Biochemist: The site on this Prevotella HigB family toxin, from a type II toxin-antitoxin system, is a hydrophobic helix face rimmed by both acids and bases. How does a binder cover the oily part while accommodating the charges?

The target: MQIIFKDKIDTFIEREEDKDIATLMRMWLRLVEAKDWHGAGELKADFNDIGIFAGRIYLFGFLNSTYAIATRIHFSTRQVFVLAVGKAKEVISKITSF

The starting 82-residue minibinder: MSEKRFKKKLSALLSFLGKFTKNKEEFSKLKEKVKNSGLSEEEFIELLKEFAKNDSNAQILVEAFLEELEEEEEEEEEEEEQ

Predicted structure:
């Protein structure tokens, strides 16, 4: 998949003092870039507990859902759009105000 | 890297790896071995590499984890030299 607005994650990682979440998010970037999901079925097969908000926003949780990445995924173009990244409560608040 | 720091980072990896592993039963066995904490960092790394041989998602994640460990160890050495 191609990750769009990847700099939102890169900026969060550079500002974050917690090295564990930085490591996990870099690992997430590598996995997503290596994947070629043709539909939601293949995505869910790789991400067992993925959250879905408002029917179309995929939420990837980290560290017992303490942190999250909110995305919109265009399977036909193989694109993952980063909408928000950070503490899960802040991410959910941000995507709710859209 | 201190043993406490490594074990914290390993625990974070295992929590995340459990979401993507294709081999849930083998992953449970890996978790039990890690829980028996008499192993060295090198021995835990070898367990991770062996688990990843048969799981393509795990291979990507373990390789990324090991690169992050090396970078973090280099940063700690630089700070200690100050």
């Amino acid at each position: 998949m191609q990750i769009i607005f990847k700099d939102k994650i890169d900026t969060f990682i550079e500002r974050e003092e917690d090295k564990d979440i930085a490591t996990l998010m870099r690992m997430w970037l590598r996995l997503v870039e290596a994947k070629d999901w043709h539909g939601a079925g293949e995505l869910k097969a790789d991400f067992n507990d993925i959250g879905i908000f408002a029917g179309r926003i995929y939420l990837f949780g980290f560290l017992n859902s303490t942190y999250a990445i909110a995305t919109r995924i265009h399977f036909s173009t193989r694109q993952v759009f980063v909408l928000a990244v950070g503490k899960a409560k802040e991410v959910i608040s941000k995507i709710t105000s859209f | 890297m201190s043993e406490k720091r490594f074990k914290k980072k390993l625990s974070a990896l295992l929590s995340f790896l459990g979401k993507f592993t294709k081999n849930k039963e083998e992953f449970s066995k890996l978790k039990e071995k890690v829980k028996n904490s008499g192993l060295s960092e090198e021995e835990f790394i070898e367990l991770l590499k062996e688990f990843a041989k048969n799981d393509s998602n795990a291979q990507i994640l373990v390789e990324a984890f090991l690169e992050e460990l090396e970078e973090e160890e280099e940063e700690e050495e630089e700070e200690e030299e100050q």

Structural biologist: It uses its first and fourth helices. Every structure and binding verdict here comes from computation, not measurement.

Biochemist: Claim: binder mutations Ala64→Ile and Glu72→Ile improve on the start. Agree or disagree?

Structural biologist: Disagree; predicted binding is far worse. In helix 4, Ala64 rests against target Met27 and Arg30, and Glu72 against target Lys19. The mutant has no reliable pose, so crowding by a branched side chain at 64 is only a guess.

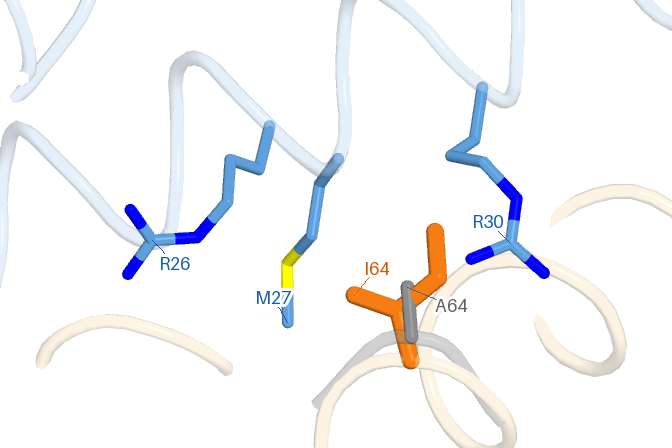
Ala64→Ile beside target Arg26, Met27 and Arg30, with the old side chain gray, the new orange and target residues blue. The close-ups each come from a single predicted structure, whose polar contacts are dashed; the description keeps to bonds found in a majority of the models.

Biochemist: Should I expect Glu67→Gln with Glu75→Tyr to change binding?

Structural biologist: Yes, for the worse in the prediction. The salt bridge to target Arg30 becomes a neutral hydrogen bond, and the one to target Lys19 disappears. This basic rim probably prefers acids.

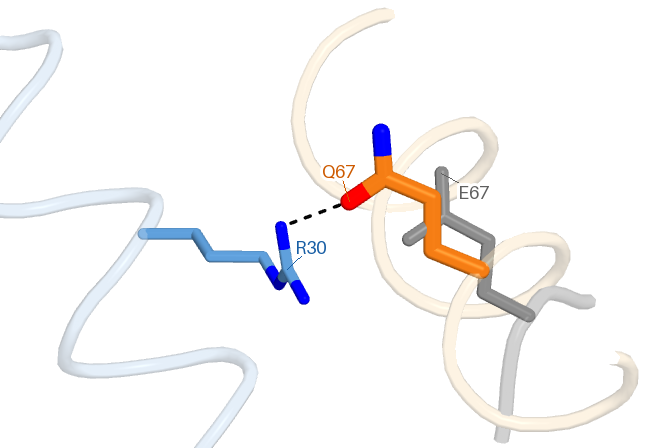
Glu67→Gln with target Arg30.

Biochemist: What's the likely effect of Leu13→Val with Ala64→Met?

Structural biologist: Likely no real change. Val13, in helix 1, still meets target Met27, while Met64 adds target Arg26 to alanine's contacts. A flexible chain apparently fits there, but the start remains the running best.

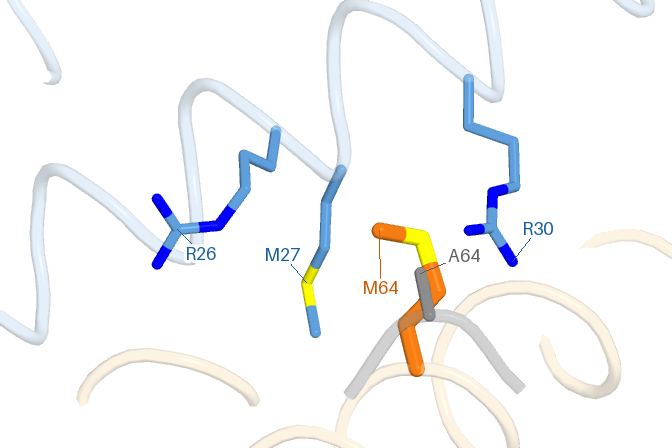
Ala64→Met with target Arg26, Met27 and Arg30.

Biochemist: Is the interaction reinforced by Lys19→Gln with Glu67→Asp?

Structural biologist: Yes, likely reinforced, and both carry forward. Binder residue 19 keeps its hydrogen bond to the target's Gly61 backbone but shifts its packing from target Asp49 to Phe47. Asp67 retains the bridge to target Arg30, and binder Lys22 gains one to target Asp46. Either mutation could be responsible.

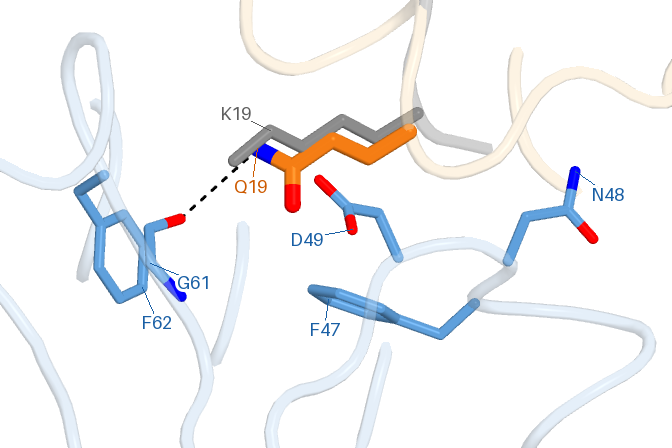
Lys19→Gln with target Phe47, Asn48, Asp49, Gly61 and Phe62.

Biochemist: Would you keep Ala12→Leu or drop it?

Structural biologist: Drop it; modelled binding suffers. Alanine only grazes the target, whereas leucine presses on its Asp20, Thr23 and Leu24. Binder Lys9 loses its bridge to that aspartate and Gln19 its bond to target Gly61, suggesting that the bulk displaces helix 1.

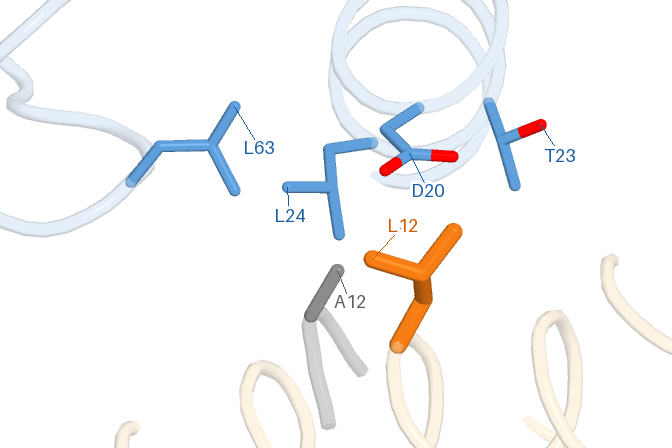
Ala12→Leu with target Asp20, Thr23, Leu24 and Leu63.

Biochemist: Can Leu13→Gly with Phe16→Met be regarded as beneficial?

Structural biologist: Yes, the predicted gain is large, making this the running best. Glycine gives up leucine's packing on target Met27, while methionine keeps phenylalanine's partners, target Leu24, Met27, Trp28 and Phe62. Binder Ala12 now settles against target Asp20 and Leu24, so less bulk may let the helix sit closer.

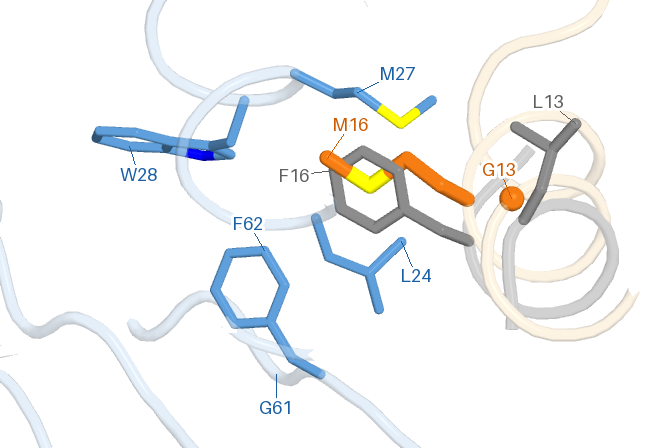
Phe16→Met and Leu13→Gly with target Leu24, Met27, Trp28, Gly61 and Phe62.

Biochemist: Suppose I claim that Ser15→Glu beats the running best.

Structural biologist: I disagree; it is predicted to bind worse. Serine just brushes target Leu24, while glutamate packs on target Leu63 and hydrogen-bonds to the backbone there and at Asn64. Those gains don't explain the loss; stripping water from the carboxylate might.

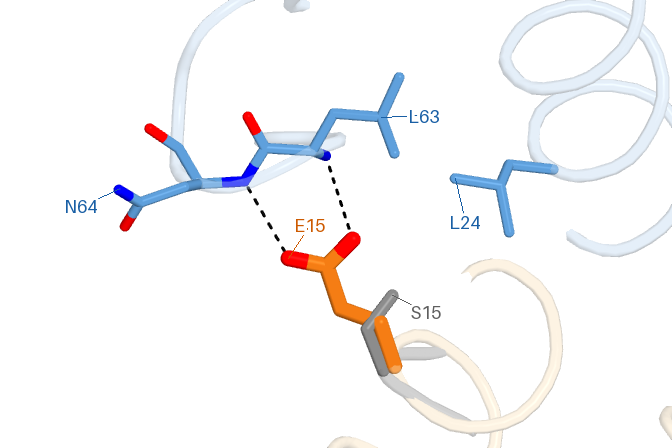
Ser15→Glu with target Leu24, Leu63 and Asn64.

Biochemist: Would Ala12→Leu and Ser15→Glu together leave binding intact?

Structural biologist: No, computed binding falls sharply. Leu12 touches the same target residues as alanine, Asp20 and Leu24, and Glu15 scarcely reaches target Leu63 and Asn64. Each is unfavorable alone, and the penalties seem to accumulate.

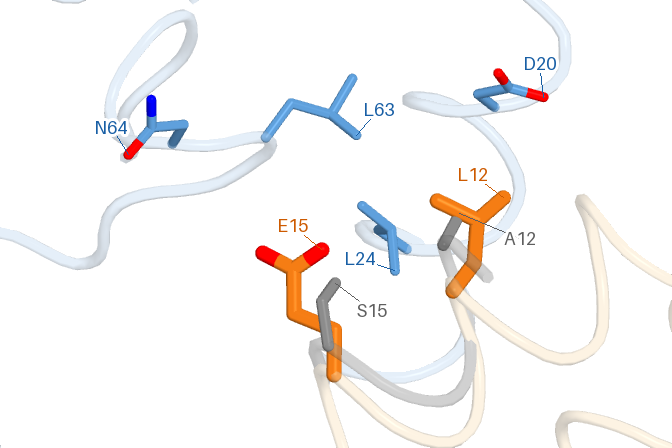
Ala12→Leu and Ser15→Glu with target Asp20, Leu24, Leu63 and Asn64.

Biochemist: What should follow from Lys9→Gln with Ile60→Lys?

Structural biologist: Likely a large loss, with no dependable pose. Lys9 hydrogen-bonds to target Thr23, and Ile60 covers target Arg30, Leu31 and Ala34. A positive charge on that oily patch beside arginine is a plausible cause, though it isn't isolated.

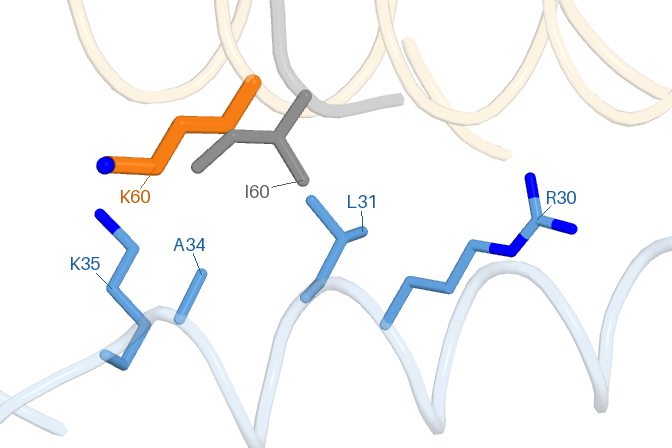
Ile60→Lys with target Arg30, Leu31, Ala34 and Lys35.

Biochemist: Do Met16→Asn and Ala64→Val strengthen the interaction?

Structural biologist: No, it is likely much undermined. The pose shifts: Asn16 loses target Trp28 and Phe62, Val64 loses target Met27, and binder Arg5 and Lys8 release target Asp20. A short amide probably suits the aromatic patch poorly, and branching at 64 may contribute.

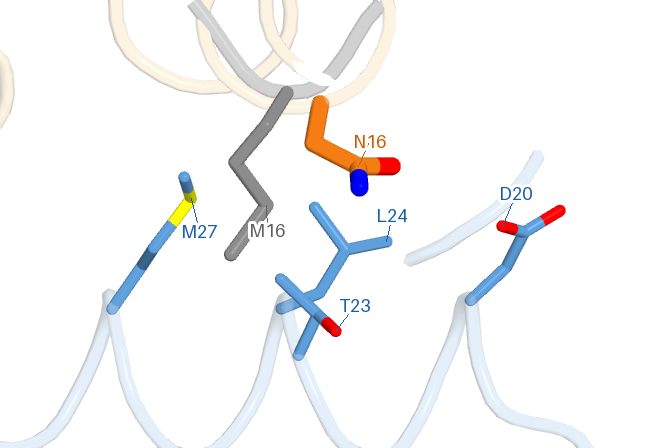
Met16→Asn with target Asp20, Thr23, Leu24 and Met27, the old binder laid onto the new pose.

Biochemist: Keep or drop Phe20→Val?

Structural biologist: Keep it; predicted binding improves, giving a new running best. Valine lets go of target Leu31 but holds Phe47, and the backbone of binder Gly18, Gln19 and Thr21 now hydrogen-bonds to target Asn48. Removing the ring seems to let the helix end approach that loop.

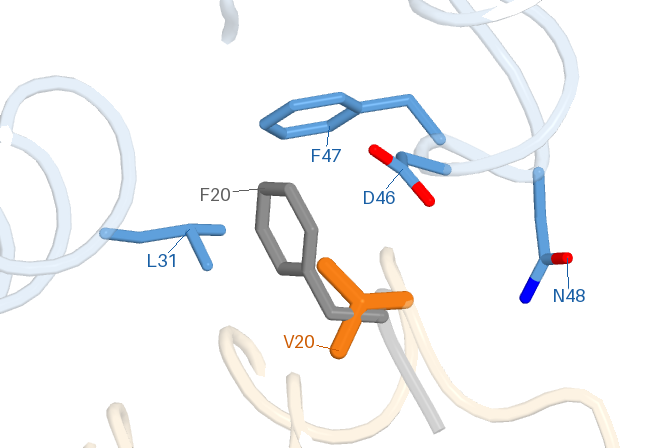
Phe20→Val with target Leu31, Asp46, Phe47 and Asn48.

Biochemist: Is Ser15→Glu with Thr21→Val beneficial?

Structural biologist: No, it is predicted to be detrimental. Val21, in the loop after helix 1, preserves the backbone bond to target Asn48. Glu15 engages target Leu24 and Leu63 more than serine does, but binder Ala12 loses that Leu24. Glutamate's earlier showing makes it the likelier cause.

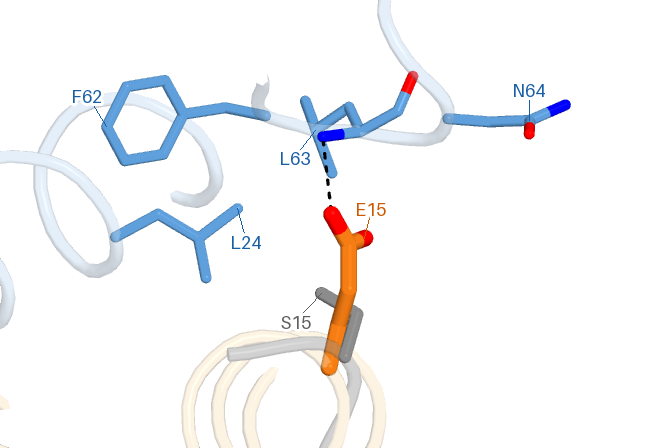
Ser15→Glu with target Leu24, Phe62, Leu63 and Asn64.

Biochemist: Claim: Met16→Phe with binder Lys35→Glu binds better. Agreed?

Structural biologist: No, it's predicted to be about equal, so the running best stands. Phenylalanine adds target Phe47 to methionine's contacts, and binder position 35, in helix 2, makes no lasting contact either way. This hints that the earlier large gain owes more to Gly13 than Met16.

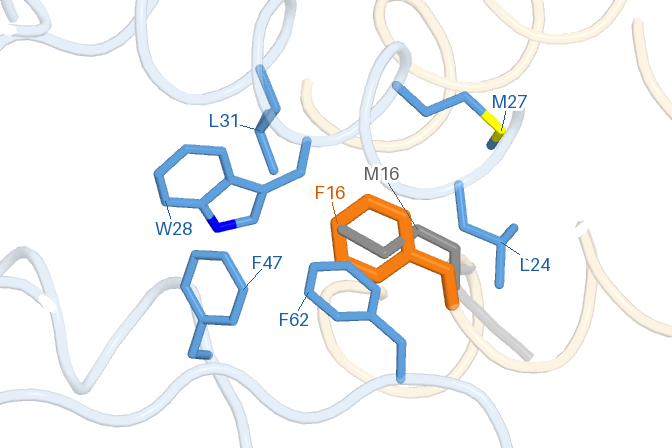
Met16→Phe with target Leu24, Met27, Trp28, Leu31, Phe47 and Phe62.

Biochemist: Should I expect a change from Phe65→Leu with Glu71→Arg?

Structural biologist: Expect weaker binding. Leucine still touches target Met27, perhaps covering it less well than the ring. Glu71 has no steady partner, whereas Arg71 lies against the like charge of target Arg26. This pair alone can't separate those explanations.

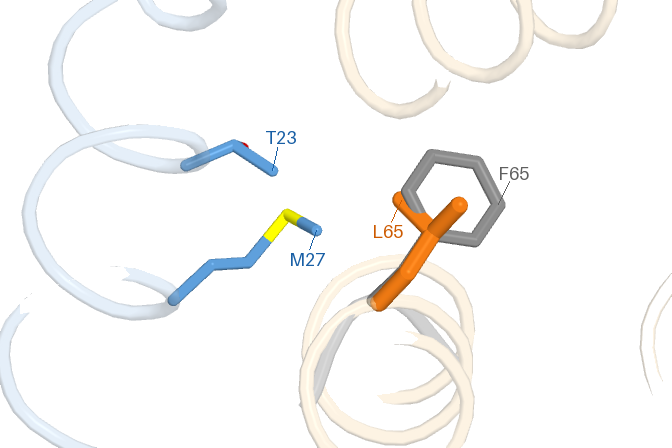
Phe65→Leu with target Thr23 and Met27.

Biochemist: What's the likely effect of Lys9→Arg with Gln19→Arg?

Structural biologist: Likely a loss. Arg9 trades target Thr23 for a bridge to target Asp20, which binder Arg5 gives up. Arg19 keeps hold of target Asn48 but swaps the Gly61 backbone for that of Asp49, and binder Met16 leaves target Phe62. The arginines seem to rearrange contacts more than add them.

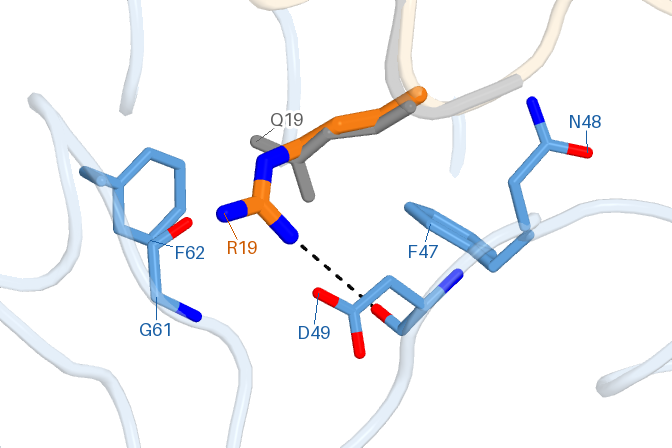
Gln19→Arg with target Phe47, Asn48, Asp49, Gly61 and Phe62.

Biochemist: Would Ile60→Val with Glu63→Ile reinforce the interaction?

Structural biologist: No, the prediction is far worse. Val60 keeps target Arg30 and Leu31 and adds Ala34, while position 63 loses only a glancing contact with that arginine. The contacts don't account for so large a drop.

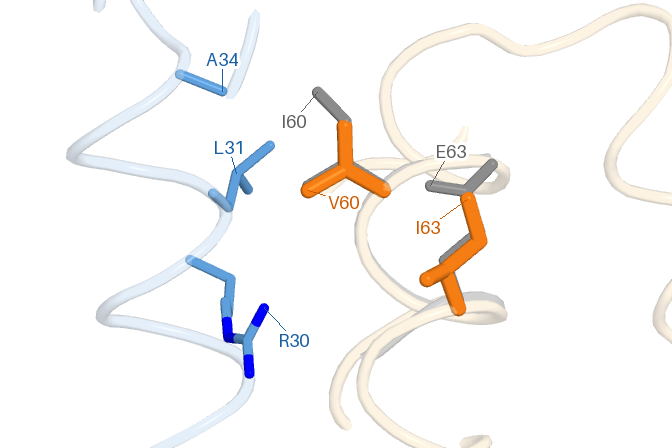
Ile60→Val and Glu63→Ile with target Arg30, Leu31 and Ala34.

Biochemist: Would you keep Glu71→Arg by itself?

Structural biologist: Either way; predicted binding doesn't shift, and the running best stays. The previously unpartnered position brings a positive charge near target Arg26 at no evident cost. That points to Phe65→Leu as the trouble in the earlier pair.

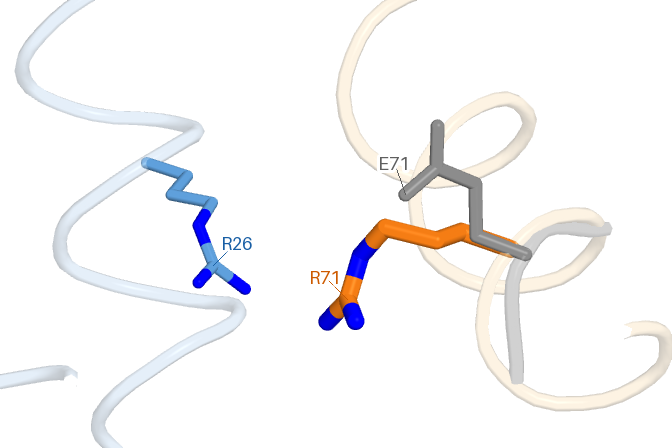
Glu71→Arg with target Arg26.

Biochemist: Can Gly13→Ala with Gln19→Pro be called beneficial?

Structural biologist: No, it is strongly detrimental in the model. Alanine packs on target Met27, which glycine only skims. Proline lacks a backbone NH and a polar side chain; the bonds to target Asn48 and Gly61 vanish, including those from binder Gly18 and Thr21. Proline is therefore my main suspect.

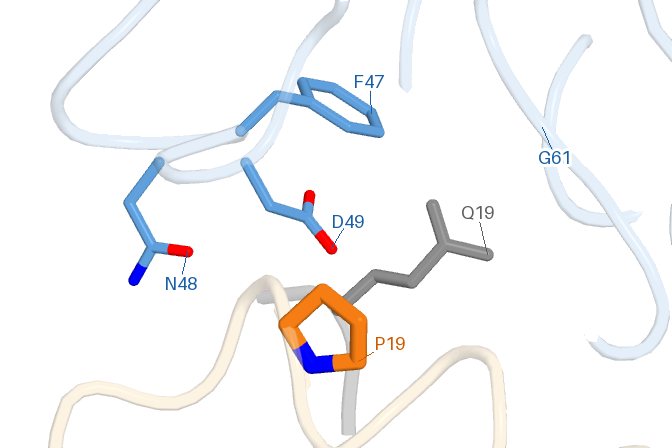
Gln19→Pro with target Phe47, Asn48, Asp49 and Gly61.

Biochemist: Claim: Lys9→Met with Gly13→Leu outdoes the running best. Agree?

Structural biologist: Disagree; predicted binding is far worse. Met9 loses the bond to target Thr23. Leu13 regains target Met27, but binder Lys8 and Ala12 leave target Asp20, and Met16 leaves target Phe62. That fits leucine propping the helix away, though either mutation could matter.

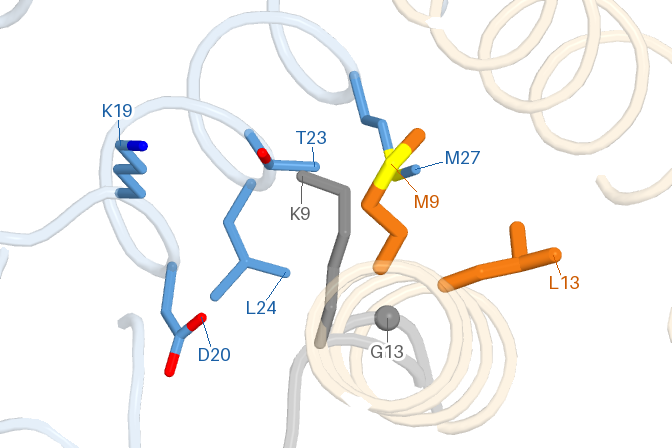
Lys9→Met and Gly13→Leu with target Lys19, Asp20, Thr23, Leu24 and Met27.

Biochemist: Which design comes out best overall?

Structural biologist: The one carrying Leu13→Gly, Phe16→Met, Lys19→Gln, Phe20→Val and Glu67→Asp. It has a confident modelled interface and is predicted to bind far better than the start.

Its sequence: MSEKRFKKKLSAGLSMLGQVTKNKEEFSKLKEKVKNSGLSEEEFIELLKEFAKNDSNAQILVEAFLDELEEEEEEEEEEEEQ

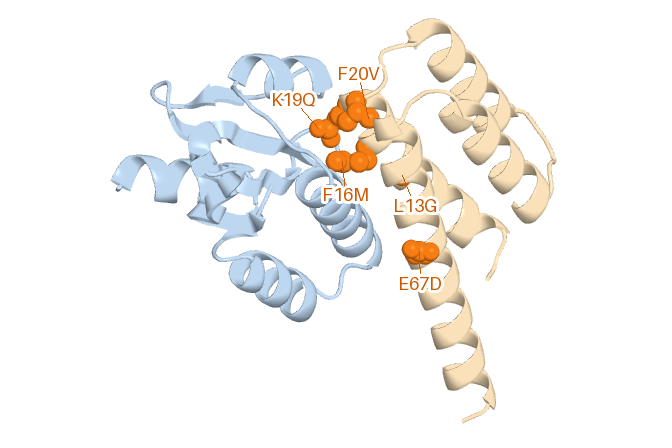
The whole final complex, target pale blue and binder pale orange, with side chains that differ from the start as orange spheres.

Biochemist: So what does this target want from a binder?

Structural biologist: The predictions favor a close-fitting helix 1: small residues at 12 and 13, methionine or phenylalanine at 16 against target Met27, Trp28 and Phe62, and valine at 20 on target Phe47. Gln19 and the neighboring backbone supply hydrogen bonds to target Asn48 and Gly61. On helix 4, hydrophobic Ile60, Leu61, Ala64 and Phe65 cover the patch around target Met27 and Leu31.

At the rim, the favored design pairs binder Arg5 and Lys8 with target Asp20, Lys9 with target Thr23, Asn57 with target Lys35 and Asp46, and the acids at 67 and 68 with target Arg30 and Arg26.

The predictions argue against leucine at binder position 12 and glutamate at 15. Less certainly, since these come from paired mutations, they discourage proline at 19, a polar residue at 16, valine or isoleucine at 64, and replacing Lys9, Ile60 or Phe65. On this surface, making room often seems to count for more than adding contacts.